# A helical minibinder on an Hpt domain: a residue-by-residue case study

The target is an Hpt domain-containing protein from Oligoflexales; Hpt domains are best known for relaying phosphoryl groups in bacterial signaling. The binder is a small helical protein of 82 residues.

Target sequence: MLIEVDKELEDVFPVYIRNRQEDLMNLEISLERKDFDVLKQIGHKVAGNAAGYGLQDLGKFAKDLESSAADKKLDECQKLVVQMKDYIKGLELKFV

Starting binder sequence: SQYDKLVEKAEKDPKNRRKYYEKIVLYLVGLVERVELQGDYKYVKKQLEKVKEFFKDPVFRELVIKILGEESLELLEEVLRQ

The predicted pose of the binder on its target:
């Protein structure tokens, strides 16, 4: 999955991804606890910023997570968190 | 740094200022999280002082709200005041 990222964001991109990996850990904990407020909050945050880093699919998964958490659809939230995790694991980057 | 170059471009090229603002605001994502997760107010304040005048521009403020939210705008302005 090749992602083209704006070169002007190159020095901040590793920090951005590290914080998303921490978000993924918090999402997994929140799924176990059925904490829909945290699922919704992280989904909203990531949906707001991911596209700017070239991560359009991550932003879409996060938006759907926010919506599914608001509707308390736990199984859908779990599927979306898996998709977000796999997306981050599969990143291949090119700074342009 | 690329942040410093973006700030300089936004100051010197008002015709394209909005696109530079958008990239600068993406750096602010990390600054908000650095305060929230690490409490590193000193470093974050240093970086925010470089863009202090941009916070007076309604275009910049609207981009911060759009990408980060109103609560983050308030946090960043509070850090600048300290």
């Amino acid at each position: 999955m090749l992602i083209e990222v704006d070169k002007e964001l190159e020095d901040v991109f590793p920090v951005y991804i590290r914080n998303r990996q921490e978000d993924l850990m918090n999402l997994e904990i929140s799924l176990e606890r059925k904490d829909f407020d945290v699922l919704k909050q992280i989904g909203h945050k990531v949906a707001g910023n991911a596209a700017g880093y070239g991560l359009q699919d991550l932003g879409k998964f996060a938006k759907d997570l926010e919506s599914s958490a608001a509707d308390k659809k736990l199984d859908e939230c779990q599927k979306l968190v898996v998709q977000m995790k796999d997306y981050i694991k599969g990143l291949e980057l090119k700074f342009v | 740094s690329q942040y410093d170059k973006l700030v300089e471009k936004a100051e010197k090229d008002p015709k394209n200022r909005r696109k530079y603002y958008e990239k600068i605001v993406l750096y602010l994502v990390g600054l908000v999280e650095r305060v929230e997760l690490q409490g590193d107010y000193k470093y974050v304040k240093k970086q925010l002082e470089k863009v202090k005048e941009f916070f007076k521009d309604p275009v910049f403020r609207e981009l911060v709200i759009k990408i980060l939210g109103e609560e983050s705008l308030e946090l960043l302005e509070e850090v600048l005041r300290q």

Every structure here is a computed model, and each binding effect is a model's interface score, not a laboratory measurement.

The site begins in the target's N-terminal stretch, from D6 through the loop residues K7, E8 and L9, and continues along a helix through D11, V12, Y16, N19, R20 and D23. K45, N49, G52 and Y53 line it from a neighboring helix. It is acidic at one end, with nonpolar and aromatic surface in the middle and a mixed-charge patch at the other end.

The binder covers this site mainly with helix 2. Its K23 forms salt bridges with the target's D6 and E8, L26 and Y27 cover the middle, V29 meets Y16 and N49, and E33 pairs with R20 and K45. Helix 1 adds Q2, L6 and K9 near the target's E8 and D11, and I67 on helix 4 rests against N49. In each round below, swaps are made in the best design so far, called the parent.

1. Round 1 makes the swap Y3W on helix 1. In the parent, Y3 only comes near the target's D11, without settling against it. The new design scores level with the parent, which stays in place. W3 is no more engaged than Y3 was, and the backbone hydrogen bond from the binder's Q2 to D11 is no longer seen. A larger aromatic ring probably matters little where the side chain has so little target surface to cover.

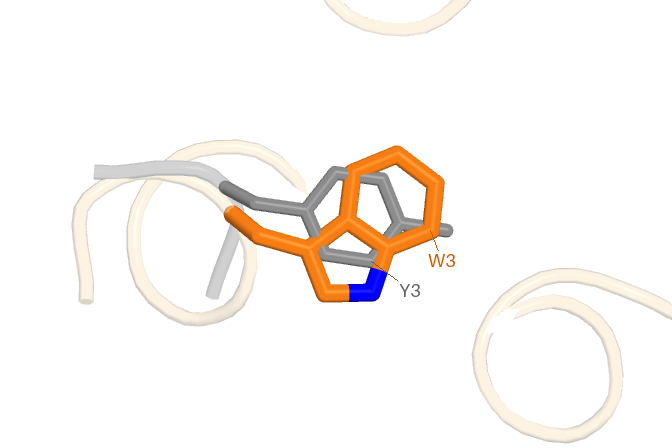
Close-up of Y3W, with the old side chain in gray and the new one in orange; no target residue, which would be blue, is close enough to be drawn. Each close-up shows one of several predicted models, with close polar atoms joined by dashes; the discussion ignores those that don't recur across predictions.

2. Round 2 makes the swap L6A, also on helix 1. L6 lies against the target's E8 in the parent. The alanine design is far inferior by the score and is not carried forward. The model does not place A6 with confidence, so its contacts cannot be read. The likely reason is size: alanine has much less nonpolar side chain to offer than leucine.

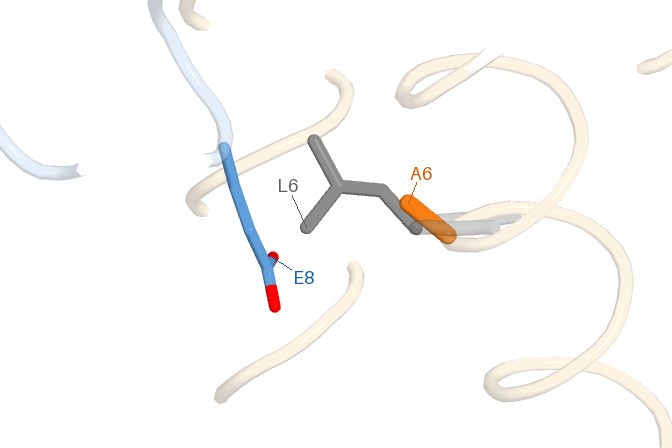
Close-up of L6A beside the target's E8.

3. Round 3 makes the swap L37M, toward the far end of helix 2. L37 sits near the target's N19 and E22 but makes only marginal contact. With methionine, the design is predicted to bind more tightly, and it becomes the new parent. M37 now rests against N19. Methionine's longer, flexible side chain may simply reach the target better than leucine's.

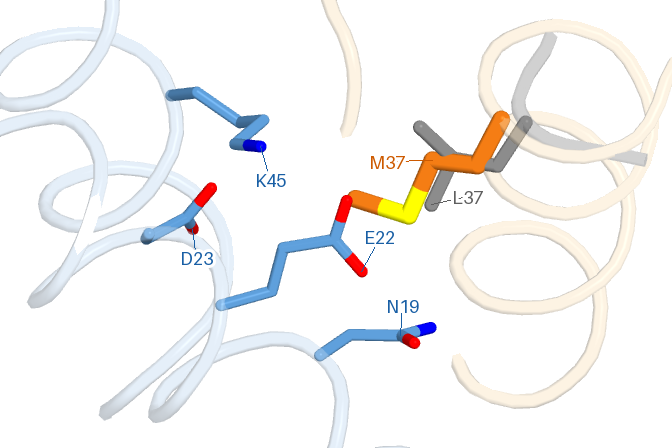
Close-up of L37M near the target's N19, E22, D23 and K45.

4. Round 4 combines Q2S/I67Y. In the parent, Q2 uses its side chain to hydrogen-bond to the backbone of the target's K7 and lies against E8 and D11, while I67 covers N49. The pair is a poorer predicted binder, and the parent stays. S2 keeps only the contact with E8; Y67 still covers N49. Elsewhere, the binder's Y27 loses its hydrogen bond to the backbone of E8, and M37 loses its contact with N19. Serine's shorter side chain may contribute, but the two swaps cannot be separated here.

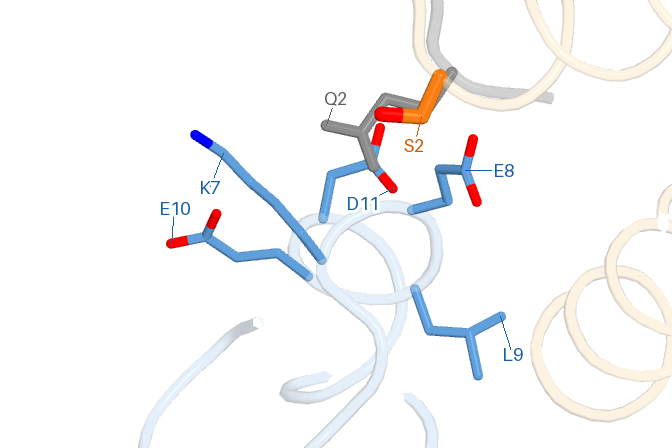
Close-up of Q2S, with the target's K7, E8, L9, E10 and D11.

5. Round 5 makes the swap Y27F, in the middle of helix 2. Y27 hydrogen-bonds to the backbone of the target's E8 and to D11, and lies against L9, D11 and V12. The phenylalanine version underperforms the parent in silico and is set aside. F27 still covers L9 and V12, but both hydrogen bonds and the contact with D11 are gone; the binder's K23 also loses its packing against D6. The plain chemical difference is the hydroxyl group, without which the side chain cannot form those hydrogen bonds.

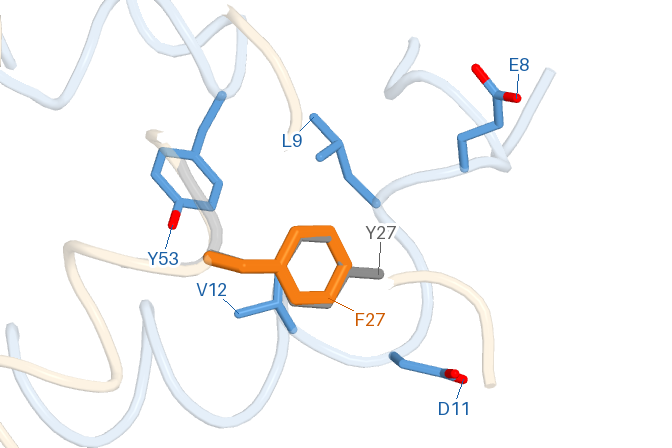
Close-up of Y27F, with the target's E8, L9, D11, V12 and Y53.

6. Round 6 combines Q2M/I67L. As before, Q2 reaches the backbone of the target's K7 and touches E8 and D11, and I67 rests on N49. This design is predicted to bind far more weakly, so the parent is kept. M2 touches D11 and makes a backbone hydrogen bond to it, but no longer contacts K7 or E8. L67 is merely close to G48 and N49, and the binder's Y27 loses its hydrogen bond to D11 and its packing there. Contact is lost around both positions, so neither swap can be given the blame.

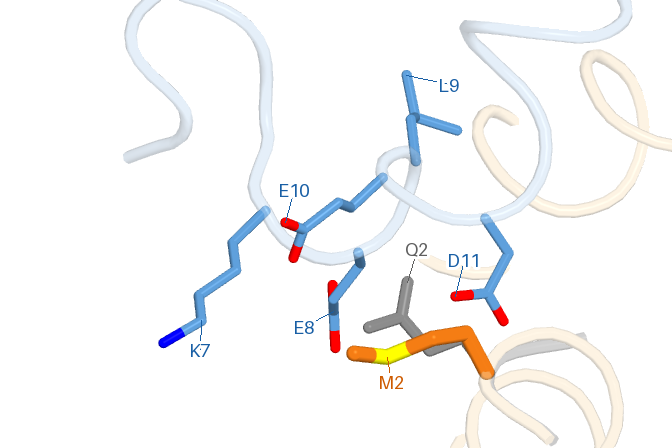
Close-up of Q2M, with the target's K7, E8, L9, E10 and D11.

7. Round 7 makes the swap E33D on helix 2. E33 hydrogen-bonds to the target's N19, rests against it and forms salt bridges with R20 and K45, but it also lies close to D23, which carries the same negative charge. The aspartate design outperforms the parent in silico and replaces it. D33 keeps every favorable contact, and the close approach to D23 is no longer seen. Less repulsion between like charges is a reasonable, though tentative, explanation.

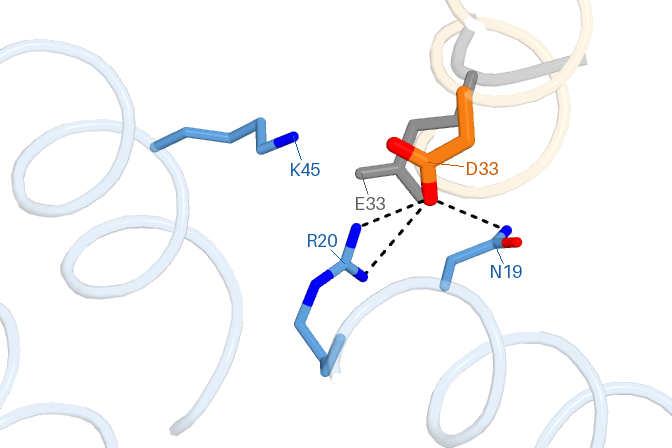
Close-up of E33D, with the target's N19, R20 and K45.

8. Round 8 returns to Y27F, now in a parent that carries M37 and D33. Y27 has the same contacts as before: hydrogen bonds to D11 and the backbone of E8, and packing against L9, D11 and V12. The swap is predicted to diminish binding, and the parent stays. F27 again keeps only L9 and V12. This time the binder's K23 gains contact with L9 while losing D6, and V29 gains Y53. Those gains do not appear to make up for the missing hydroxyl group.

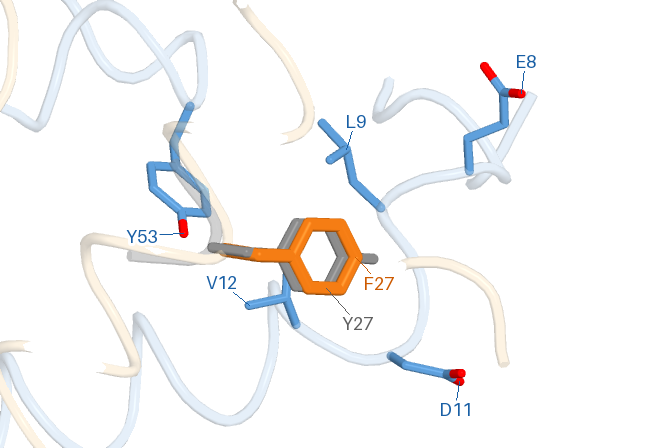
Close-up of Y27F in the newer parent, with the target's E8, L9, D11, V12 and Y53.

9. Round 9 combines K5S/G30V. Neither K5 on helix 1 nor G30 on helix 2 has a steady contact with the target. Together the swaps give a design that is superior by the score, and both are carried forward. V30 now lies against the target's V12, V15 and Y16, while S5 still has no steady contact. The binder's Q2 also gains a side-chain hydrogen bond to the backbone of E10. Valine's nonpolar side chain suits this largely nonpolar surface, which may account for the gain, but K5S was not tested separately.

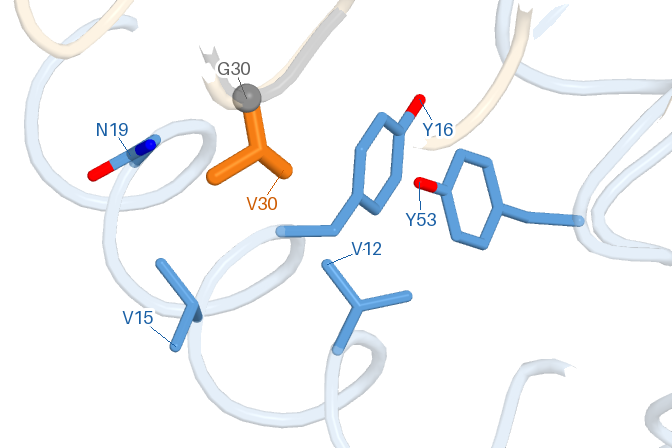
Close-up of G30V, with the target's V12, V15, Y16, N19 and Y53.

10. Round 10 makes the swap Q2M on its own. In the current parent, the Q2 side chain hydrogen-bonds to the backbone of the target's K7, E10 and D11; the residue also packs against E8 and D11 and makes a backbone hydrogen bond to D11. The outcome is a near tie, and the parent is retained. M2 makes none of those hydrogen bonds but rests against E8, E10 and D11. Broader packing by methionine may offset the lost polar contacts.

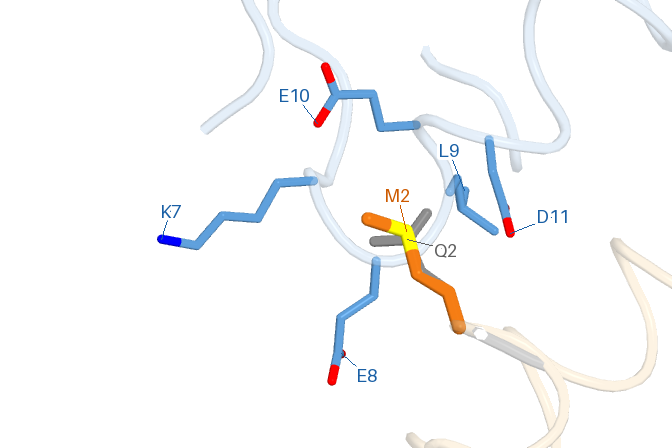
Close-up of Q2M in the current parent, with the target's K7, E8, L9, E10 and D11.

11. Round 11 combines L6F/Y27A. L6 lies against the target's E8, and Y27 makes its usual hydrogen bonds to D11 and the backbone of E8 while covering L9, D11 and V12. The double swap is a far poorer predicted binder and goes no further. F6 still rests against E8, but A27 is only near V12 and Y53. The binder's Q2 also loses its hydrogen bonds to the backbone of K7 and E10, along with its own backbone hydrogen bond to D11. Alanine's small, nonpolar side chain cannot replace tyrosine's contacts, though the share due to L6F remains unknown.

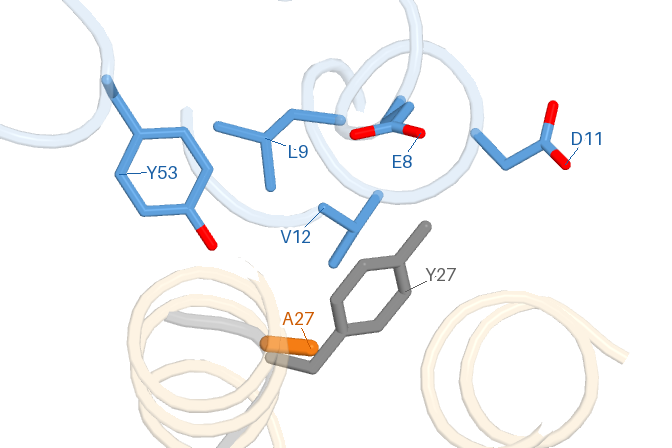
Close-up of Y27A, with the target's E8, L9, D11, V12 and Y53.

12. Round 12 makes the swap L26I on helix 2. L26 packs against the target's L9, G52 and Y53 and makes a backbone hydrogen bond to Y53. Isoleucine is inferior by the score, so leucine remains. Yet I26 keeps all of these contacts. The binder's V29 even gains Y53, while M37 loses E22. The contacts do not clearly explain the result.

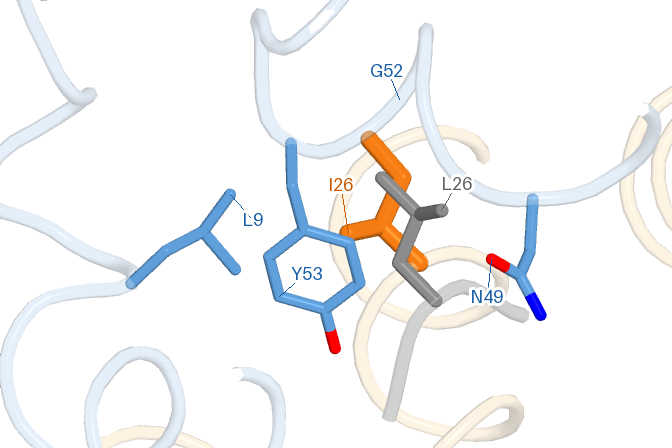
Close-up of L26I, with the target's L9, N49, G52 and Y53.

13. Round 13 tries L26K at the same position, where leucine covers L9, G52 and Y53 and its backbone bonds to Y53. The lysine design is predicted to bind more weakly than the parent, which is kept. K26 retains those contacts and adds a side-chain hydrogen bond to the backbone of G52. The binder's V29 gains Y53, and K23 loses D6. A charged side chain may be less at home than leucine against L9 and Y53, even with an extra hydrogen bond.

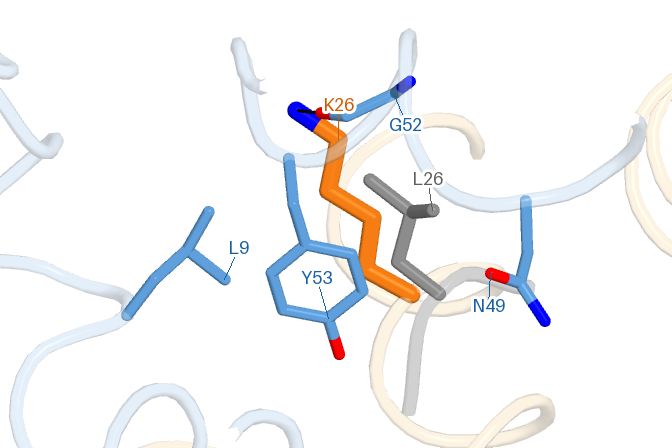
Close-up of L26K, with the target's L9, N49, G52 and Y53.

14. Round 14 makes the swap K9D on helix 1, which reverses a charge. K9 forms a salt bridge with the target's E8. By the score, the new design is practically indistinguishable from the parent, which stays. D9 places a second negative charge close to E8 where there had been an attraction. The contacts alone would suggest a penalty, so they do not explain this result.

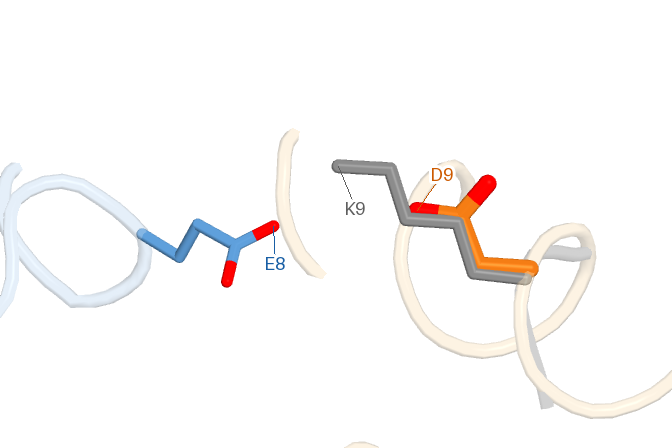
Close-up of K9D beside the target's E8.

15. Round 15 combines L26F/I67V. L26 covers the target's L9, G52 and Y53 and makes its backbone hydrogen bond to Y53; I67 rests against N49. The pair matches the parent in silico without displacing it. F26 spreads over L9, V12, F13, Y16 and Y53 but loses G52 and the backbone hydrogen bond. V67 touches N49 and Y53. The binder's E22 gains a backbone hydrogen bond to Y53 and K23 gains contact with L9, while Q2 loses its backbone hydrogen bond to D11. Aromatic packing by F26 may balance some of the losses, but the swaps were not separated.

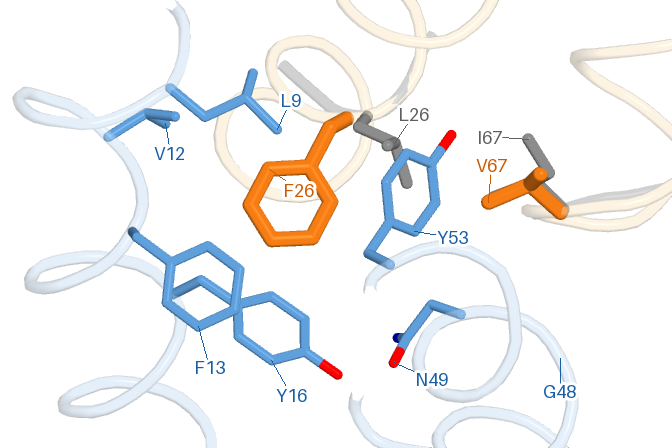
Close-up of L26F/I67V, with the target's L9, V12, F13, Y16, G48, N49 and Y53.

16. Round 16 combines Q2S/D33E. Q2 makes its side-chain hydrogen bonds to the backbone of K7, E10 and D11 and packs against E8 and D11, while D33 contacts N19 and forms salt bridges with R20 and K45. No real difference from the parent is predicted, and the parent stays. S2 keeps its contact with E8 and the backbone hydrogen bond to D11, but not the side-chain hydrogen bonds. E33 keeps all of D33's contacts and again comes close to the like-charged D23. Since these changes look unfavorable on paper, the contacts leave the tie unexplained, and the case for aspartate over glutamate becomes less certain.

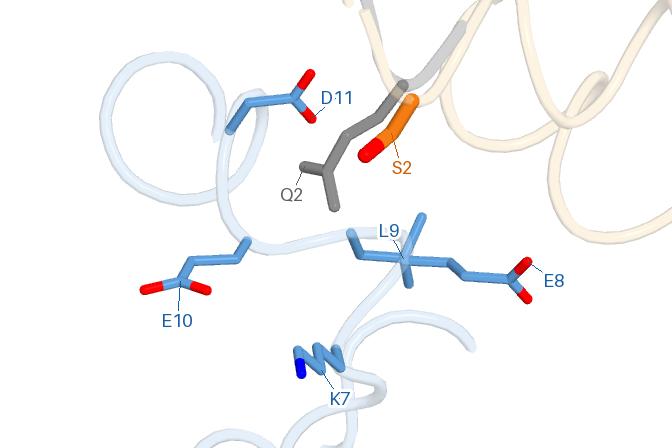
Close-up of Q2S, with the target's K7, E8, L9, E10 and D11.

17. Round 17 makes the swap Y27H. Y27 hydrogen-bonds to D11 and the backbone of E8 and covers L9, D11 and V12. Histidine scores about the same as tyrosine, and the parent is unchanged. H27 keeps the hydrogen bond to the backbone of E8 and the contact with V12, but loses L9 and D11. An aromatic ring that can also hydrogen-bond may be enough to hold this position.

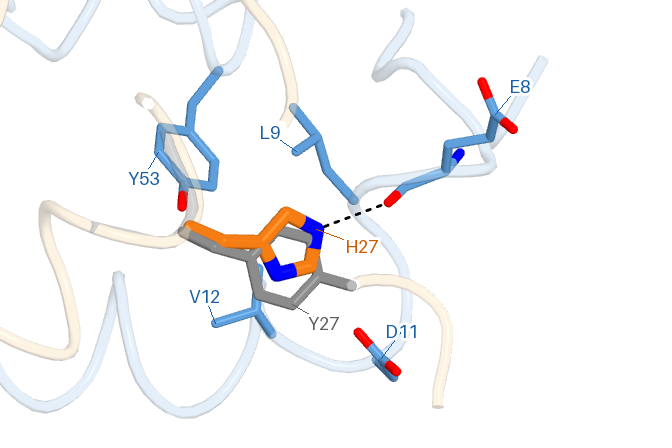
Close-up of Y27H, with the target's E8, L9, D11, V12 and Y53.

The best design overall is therefore the parent established in round 9, which carries K5S, G30V, E33D and L37M. It is predicted to bind far more tightly than the starting design.

Final binder sequence: SQYDSLVEKAEKDPKNRRKYYEKIVLYLVVLVDRVEMQGDYKYVKKQLEKVKEFFKDPVFRELVIKILGEESLELLEEVLRQ

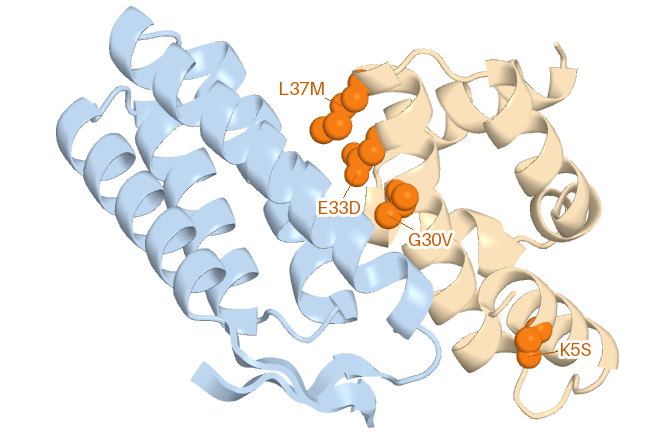
The whole final complex, with the target in pale blue, the binder in pale orange and the side chains that differ from the start shown as orange spheres.

What does this target want from a binder? The predictions favor a helix 2 that carries most of the interface. At position 27, facing E8, L9, D11 and V12, they favor an aromatic side chain that can also hydrogen-bond: tyrosine or histidine, rather than phenylalanine. Alanine appeared there only in a poor double swap. At position 26, against L9, G52 and Y53, leucine is favored over isoleucine and lysine; phenylalanine is tolerated when paired with I67V.

At position 30, a small nonpolar side chain such as valine suits V12, V15 and Y16, although its benefit was seen only alongside K5S. At position 37, methionine is favored over leucine near N19 and E22. Position 33 wants an acid for R20 and K45; aspartate did better than glutamate when tested alone, but the later return to glutamate, paired with Q2S, cost nothing visible.

On helix 1, position 6 needs more nonpolar bulk than alanine offers against E8. Position 2 is more forgiving: methionine alone is tolerated in the later parent, and the poor results there came in double swaps. K9's salt bridge appears dispensable, while K23's, which was never tested by a swap, remains a sensible match for D6 and E8. Position 67 was changed only in pairs, so its preference is unsettled.

The main things to avoid are trimming L6 to alanine, removing the hydrogen-bonding group at position 27, and assuming that a preserved or added contact guarantees a better score.